Student: The target is an N-acetyltransferase domain-containing protein from Sphingomonadaceae.

Target sequence: MSRTRVEIVRASPAHVGRIASRMRQVDRMECAAFGHGAKDALRRGLIESCEAWTAKIDDVPVAMFGCVTVSAIEGEGRPWFLGTDAVYRRGADMLRIGPVIIDKMLDSRRELRNLVASGNGRAIRLLERWGFTVEEGEQMIGGLAFREFWMKRDV

Starting minibinder: MDEFLEEVADFIEFILSSKIDGESLKNVLRKLVEILSDQGDRVSRRFSRLLAREADRADSKEELRKFYKKVRKLMRRALR

In silico complex, binder last:
């Protein structure tokens, strides 16, 4: 089934409309907690990120993700991922591709750290499978509970 | 192609409505130049060259706004 392969390309503003229109409810809720609609969150990710990528299935953009450099000196990055149900139905591909992308994010950084909604169970399980620590403690942002996740590169 | 150019225009409008410093603006414009040049069609290549010149000069949203007015005019002609 060669044409069902997940393809990773450089993120583009041209990918925003199709991802935003099909974005998972919980991902929309995360964006809204920070005061952004789905399109605005994707565009902010494109503006702020040093690296950003788009996952495509059959040439259709199904997720966008990237990393914002928080501190170049301390090597801290803020990874983000906003996706559709279509990309989450490809769990095996996400498990295979994720480590490659995370290694790229860690090439110039010592630490990756961000927040994930407590109700985003599928994302949390993937983060744990990829080797992130997901903290038990919750923070309330915009009426939604978030848990901090992080990964540090060993020296 | 029409969808692509509309998304680029919407992205530029988003940049104009957002807080952005001059360094971030230059980086974003350079990324747009790469994206446009990768399309391969005459209209996108023309926009890429025009935007590349503005990326070197752009240190404020006022300059981008002037460029965007030119870009919208060119895009309307290309979409006729």
């Amino acid at each position: 089934m060669s044409r069902t392969r997940v393809e990773i390309v450089r993120a583009s503003p041209a990918h925003v409309g199709r991802i935003a229109s099909r974005m998972r409810q919980v991902d929309r809720m995360e964006c809204a907690a920070f005061g952004h609609g789905a399109k605005d969150a994707l565009r902010r990710g494109l503006i702020e990120s040093c690296e950003a990528w788009t996952a495509k299935i059959d040439d259709v953009p199904v997720a966008m993700f990237g990393c914002v450099t928080v501190s170049a000196i301390e090597g801290e990055g803020r990874p983000w991922f906003l996706g559709t149900d279509a990309v989450y139905r490809r769990g095996a591909d996400m498990l295979r591709i994720g480590p490659v992308i995370i290694d790229k994010m860690l090439d110039s950084r010592r630490e990756l750290r961000n927040l994930v909604a407590s109700g985003n169970g599928r994302a949390i399980r993937l983060l744990e499978r990829w080797g992130f620590t997901v903290e038990e403690g919750e923070q309330m942002i915009g009426g939604l509970a978030f848990r901090e996740f992080w990964m540090k590169r060993d020296v | 192609m029409d969808e692509f150019l509309e998304e680029v225009a919407d992205f530029i409008e988003f940049i104009l409505s957002s807080k952005i410093d001059g360094e971030s603006l230059k980086n974003v414009l350079r990324k747009l130049v790469e994206i446009l040049s990768d399309q391969g069609d005459r209209v996108s290549r023309r926009f890429s060259r025009l935007l590349a010149r503005e990326a070197d000069r752009a240190d404020s949203k006022e300059e981008l706004r002037k460029f965007y007015k030119k870009v919208r005019k060119l895009m309307r002609r290309a979409l006729r």

Tutor: All structures and effects here come from computational predictions of the interface, with nothing measured.

Student: What does F11W/E34N/I35G do to the binder?

Tutor: The predicted effect is strongly negative, and the mutant has no reliable placement on the target. In the starting binder, F11 on helix 1 nestles among target P13, R43, L46 and I47. On helix 2, E34 forms a salt bridge with target R10, and I35 rests on target S12. Tryptophan may crowd the site, asparagine removes a charge, and glycine may loosen the helix, but their shares can't be separated.

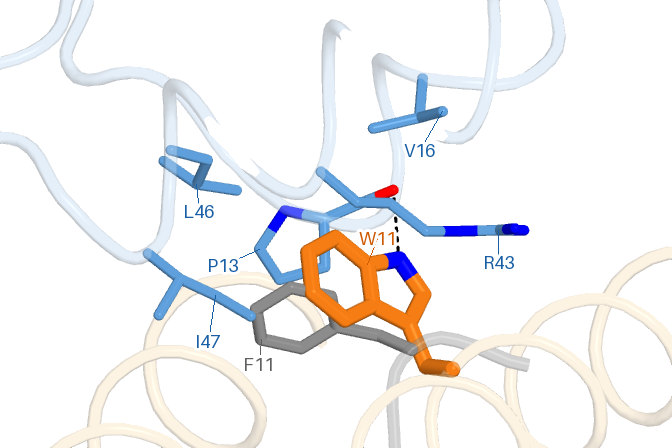
F11W is shown beside target P13, V16, R43, L46 and I47, with the old side chain gray, the new one orange and target residues blue. Only one of the repeated predictions is pictured each time, with dashes for its possible hydrogen bonds; the description keeps to bonds found in a majority of the models.

Student: What about E3L?

Tutor: Its predicted effect is negative. E3, early in helix 1, forms a salt bridge with target R18, while leucine finds no lasting partner. This lone swap suggests that the charge pairing matters.

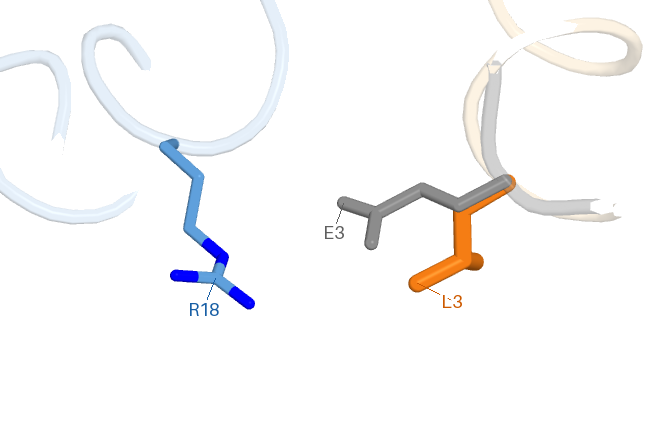
E3L is shown with target R18.

Student: And I20L?

Tutor: The predicted effect is positive, so this becomes the working design. In the loop after helix 1, I20 only grazes target I47, and L20 makes no steady contact. Elsewhere, binder I35 gains packing on target L46, and binder Q39 hydrogen-bonds to the backbone of target R10 and A11. Binder E7 loses its salt bridge to target R43, while binder F14 and I15 leave target I47. Leucine may subtly reseat the helices, though its own contacts don't explain the gain.

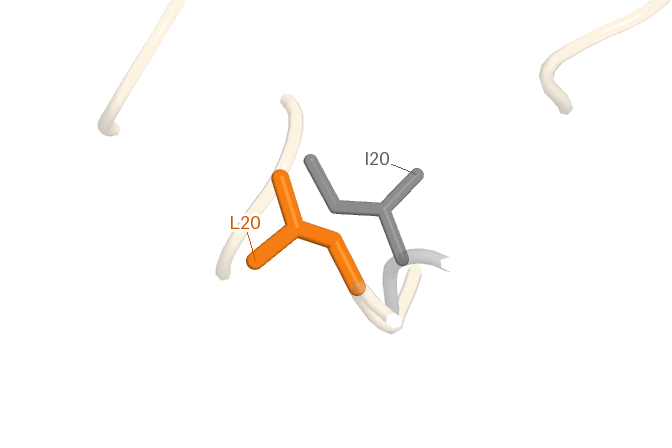
I20L is shown with the old binder laid onto the new pose.

Student: How does E7Q/D10E fare?

Tutor: It has a large negative predicted effect. On helix 1, Q7 still lies against target A14 but lacks E7's hydrogen bond to the backbone of target G17. The longer E10 forms a salt bridge with target R43, which D10 only brushes. However, binder E3, L32 and I35 lose their respective contacts with target R18, P13 and L46. The new bridge apparently can't offset these losses.

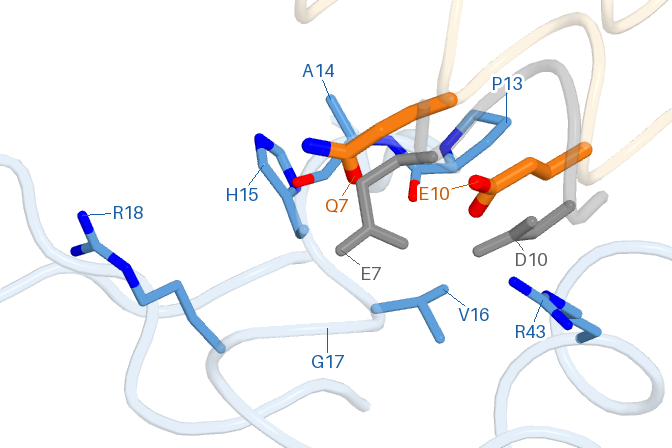
E7Q/D10E is shown with target P13 through R18, and R43.

Student: What happens with D10T/F14D/V28A?

Tutor: The prediction is sharply negative, with no dependable pose. In the working design, D10 skims target R43, F14 on helix 1 lies against target D40, R43 and R44, and V28 on helix 2 meets target I47. Aspartate might seem suited to the arginines, but it gives up a broad ring and may repel target D40. The other swaps could also contribute.

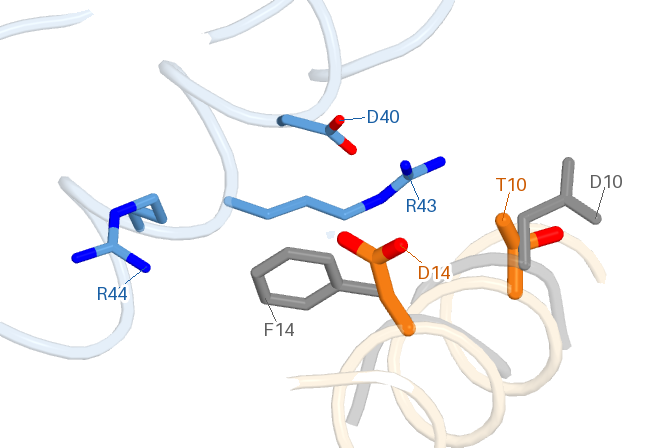
F14D and D10T appear near target D40, R43 and R44.

Student: What does L50A do?

Tutor: Here the predicted effect is negative. Neither side chain at this helix 3 position holds a target contact. Binder F14 gains packing on target I47, and binder K31 bonds to the backbone of target L46 and I47, while binder Q39 loses its bond to target A11. That gives no clear explanation; perhaps leucine supports the binder's own fold.

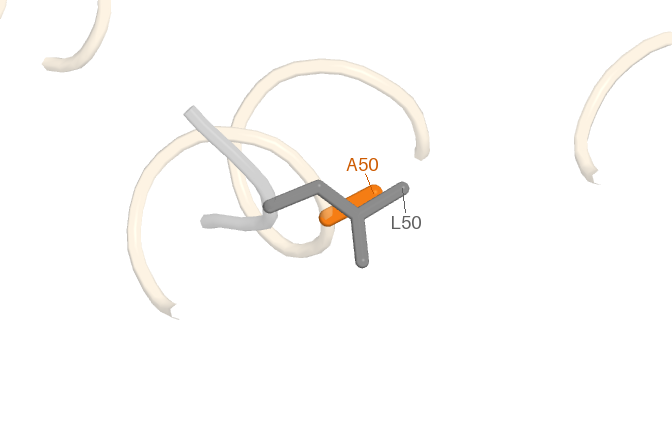
L50A is shown with no target residue close enough to draw.

Student: And E7T/F14Y/I35N?

Tutor: The effect is predicted to be strongly negative, and no trustworthy complex emerges. Before the swaps, E7 touches target A14 and bonds to the backbone of target G17, F14 covers target D40, R43 and R44, and I35 meets target L46. Threonine may be too short, tyrosine's hydroxyl awkward, or asparagine too polar.

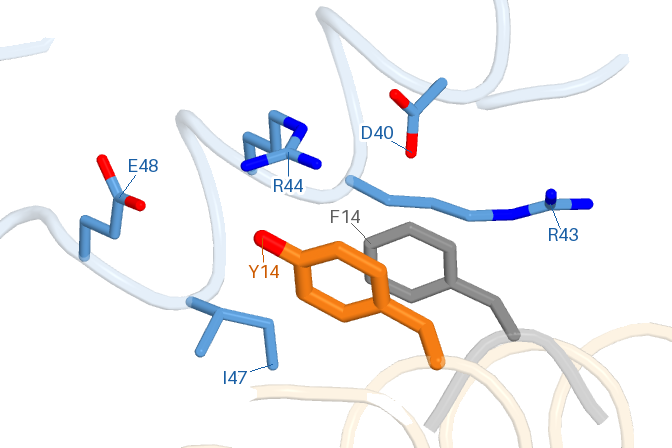
F14Y is shown among target D40, R43, R44, I47 and E48.

Student: How about F11Y/N27T/R72A?

Tutor: This mutant's predicted effect is positive, and all three swaps join the working design. Y11 keeps phenylalanine's contacts with target P13, R43, L46 and I47. Binder positions 27, on helix 2, and 72, on helix 4, have no steady target partner before or after. Binder E7 regains its bridge to target R43, and binder F14 and I15 return to target I47, while binder V28, L32 and I35 lose packing. Contact seems to shift toward helix 1, but no single swap can take the credit.

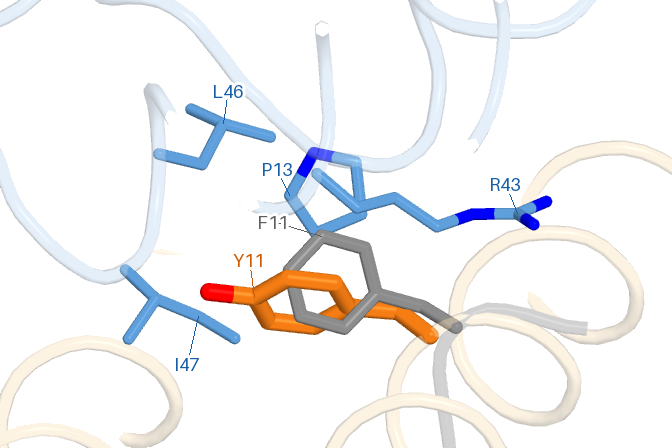
F11Y appears with target P13, R43, L46 and I47.

Student: What comes of F14L/K31Q?

Tutor: A large negative effect is predicted, with the binder's placement uncertain. F14 now spans target D40, R43, R44 and I47, and K31 on helix 2 hydrogen-bonds to the backbone of target S49. Leucine lacks the flat aromatic face, and glutamine is shorter than lysine and uncharged, so either contact could suffer.

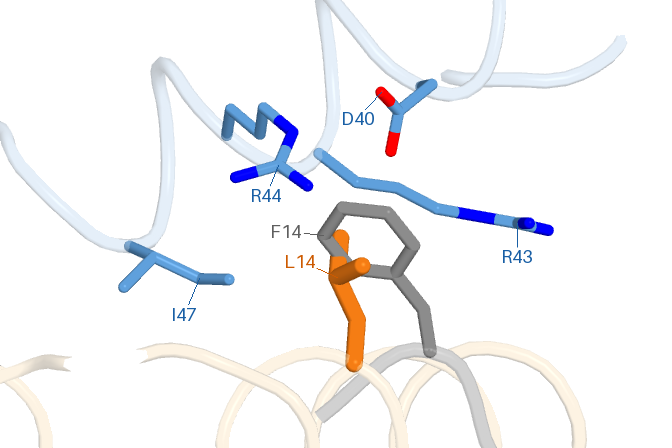
F14L is shown against target D40, R43, R44 and I47.

Student: And F4M/L20I?

Tutor: That comes out negative in the prediction. M4 on helix 1 rests on target A14, as F4 does. L20 reaches target I47 in the current working design, and returning to isoleucine loses that contact. Binder E7, V28 and K31 gain contacts with target K39, I47 and L46 respectively, without making up the difference. This fits the earlier preference for leucine in the loop, although methionine may also cost something.

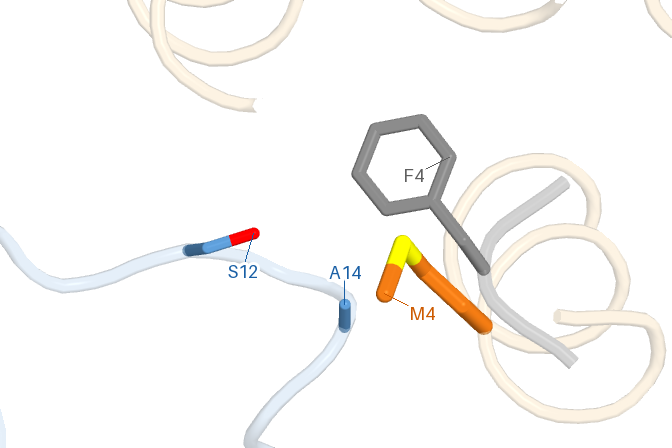
F4M is shown beside target S12 and A14.

Student: What does F14Q do?

Tutor: Its predicted effect is heavily negative, leaving no credible pose. This swap isolates binder position 14, where the ring lies across target D40, R43, R44 and I47. Arginine offers a flat charged group and a hydrocarbon stem, so an aromatic ring plausibly suits this patch better than a flexible, polar amide.

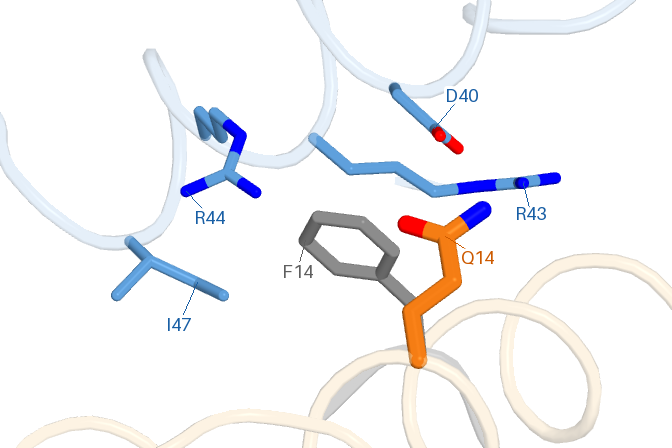
F14Q is laid onto the earlier design's pose, near target D40, R43, R44 and I47.

Student: What about S24K/K31R?

Tutor: The predicted effect is positive, and both helix 2 swaps enter the working design. S24 has no steady partner, whereas K24 lies against target I47 and hydrogen-bonds to its backbone. R31 keeps lysine's bond to the backbone of target S49 and also reaches that of L46 and I47. Long hydrogen-bond donors probably suit the carbonyls exposed where this target helix ends, though neither swap is tested alone.

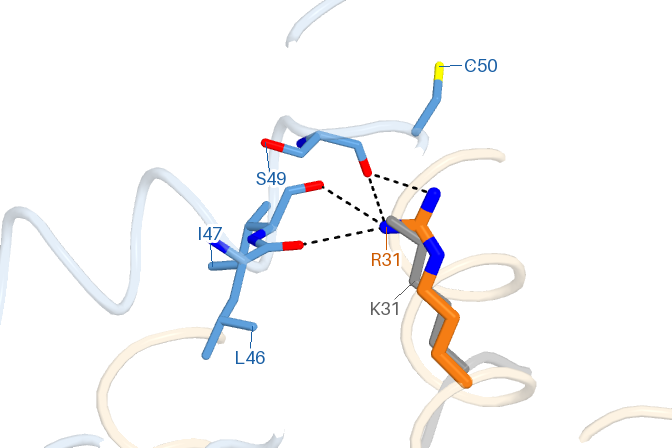
K31R is shown with target L46, I47, S49 and C50.

Student: How does E7K/Y11V/I35L turn out?

Tutor: Strongly negative, by prediction, and without a reliable complex. E7 contacts target A14 and G17 and pairs with target R43, which lysine could repel. Valine probably can't fill Y11's place among target P13, R43, L46 and I47. Leucine also reshapes the side chain that now meets target S12 and P13. Any of these may contribute.

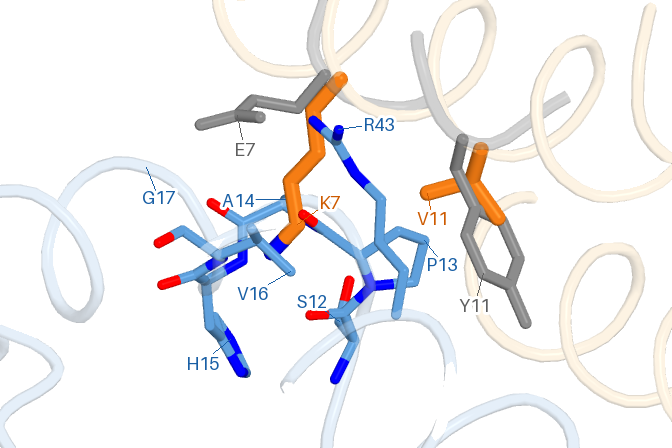
E7K and Y11V are laid onto the earlier design's pose, beside target S12 through G17, and R43.

Student: And F4W/Y11F/L32Q?

Tutor: The predicted effect is very negative, and the pose is unresolved. F4 sits on target A14, Y11 among target P13, R43, L46 and I47, and L32 on helix 2 just reaches target P13. Earlier designs dock with F11, so suspicion falls more on tryptophan's bulk or glutamine's polarity.

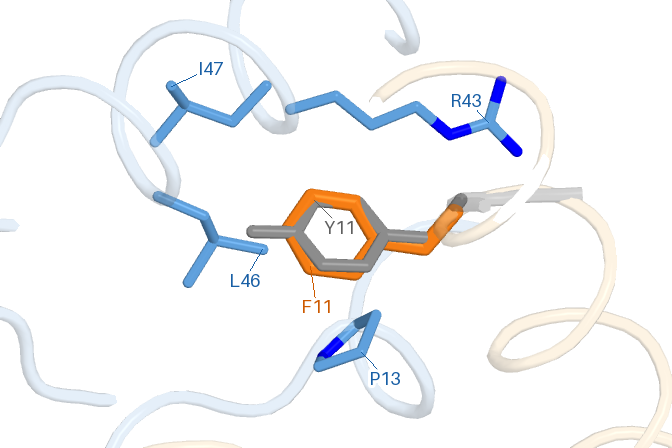
Y11F appears among target P13, R43, L46 and I47.

Student: What happens with F4Y/D10E?

Tutor: A negative effect is predicted. Y4 keeps the packing on target A14, and E10 turns a glancing contact with target R43 into salt bridges with target K39 and R43. Binder L32 and I35 gain packing too. Yet binder K24 lets go of target I47, and binder R31 loses its bond to target L46. Both mutants carrying D10E gain charge pairing and lose backbone bonds, which seems a poor trade.

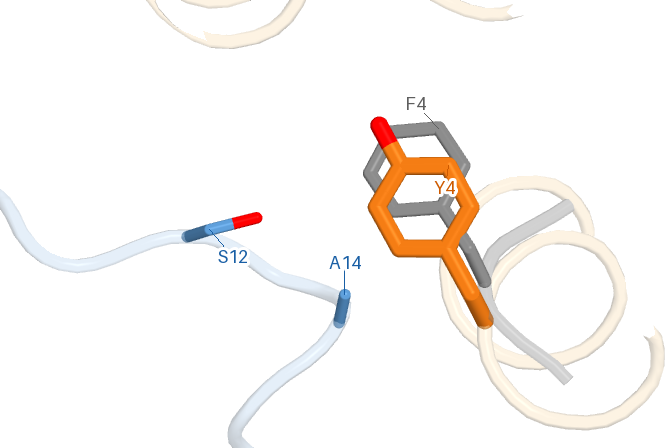
F4Y is shown next to target S12 and A14.

Student: How about F4L/E7A/I35V?

Tutor: The predicted effect is negative. V35 preserves the packing on target S12 and P13, but L4 only skims target A14. A7 brushes target P13 and A14, losing glutamate's hydrogen bond to target G17 and bridge to target R43. Those helix 1 losses are the likelier cause.

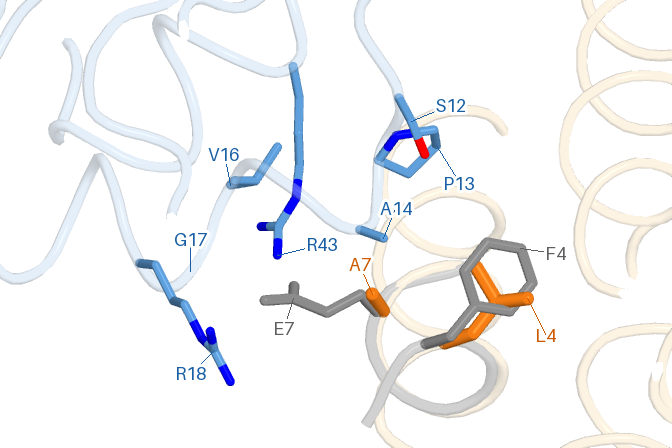
E7A and F4L are shown with target residues including P13, A14, G17 and R43.

Student: What does G22L do?

Tutor: Its predicted effect is about neutral, so the working design keeps glycine. Neither residue, at the start of helix 2, engages the target steadily, which may be why the added bulk matters little.

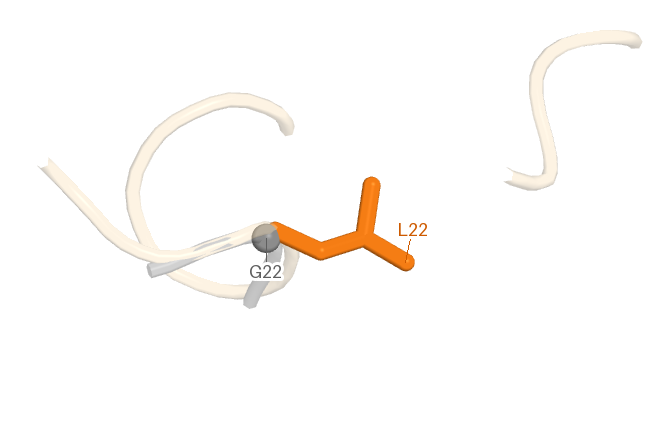
G22L is shown with no target residue near enough to draw.

Student: And L20Y/R31V/L32Y?

Tutor: The prediction is markedly negative, with no convincing placement. Valine's side chain can't make R31's hydrogen bonds to the backbone of target L46, I47 and S49. The tyrosines may also be too bulky where L20 meets target I47 and L32 grazes target P13, so the cause stays uncertain.

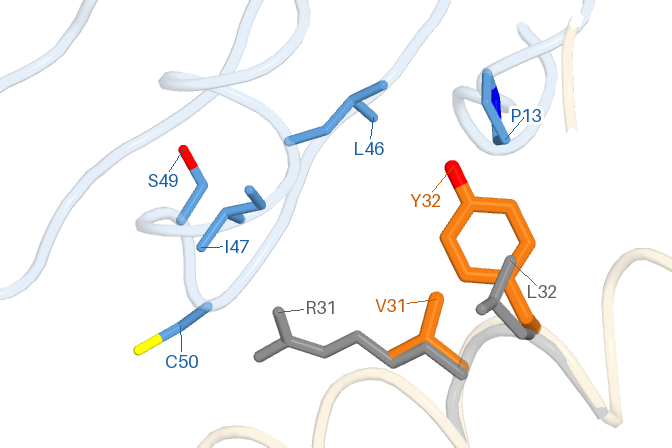
R31V and L32Y are laid onto the earlier design's pose, with target P13, L46, I47, S49 and C50.

Student: Which design is best overall?

Tutor: The one carrying F11Y/I20L/S24K/N27T/K31R/R72A. Relative to the start, the predicted effect is strongly positive, and the interface is modelled with confidence.

Final sequence: MDEFLEEVADYIEFILSSKLDGEKLKTVLRRLVEILSDQGDRVSRRFSRLLAREADRADSKEELRKFYKKVAKLMRRALR

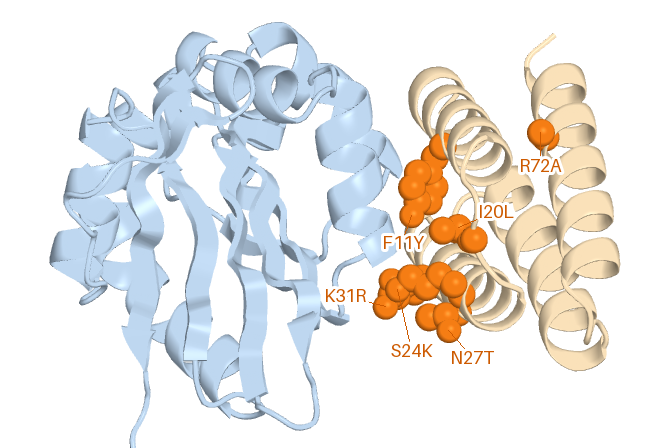
The final complex shows the target in pale blue and the binder in pale orange, with side chains that differ from the start as orange spheres.

Student: So what does this target want from a binder?

Tutor: The predictions favor aromatic rings at the center of helix 1: tyrosine or phenylalanine at binder position 11, against target P13, R43, L46 and I47, and phenylalanine at 14, across target D40, R43, R44 and I47. Binder I15 and L20 add nonpolar packing around target I47, while binder F4 and I35 cover the target's S12 to A14 stretch.

Around that center, they favor acidic side chains facing arginines: binder E3 with target R18, binder E7 with target R43 and the G17 backbone, and binder E34 and D38 with target R10. Long basic side chains at binder positions 24 and 31 supply hydrogen bonds to the target backbone around L46, I47 and S49.

Single swaps argue against making F14 polar, removing E3's charge or shrinking L50. Combined swaps suggest, less certainly, that a binder should avoid replacing E7, shortening residue 31, or gaining salt bridges at the expense of backbone hydrogen bonds.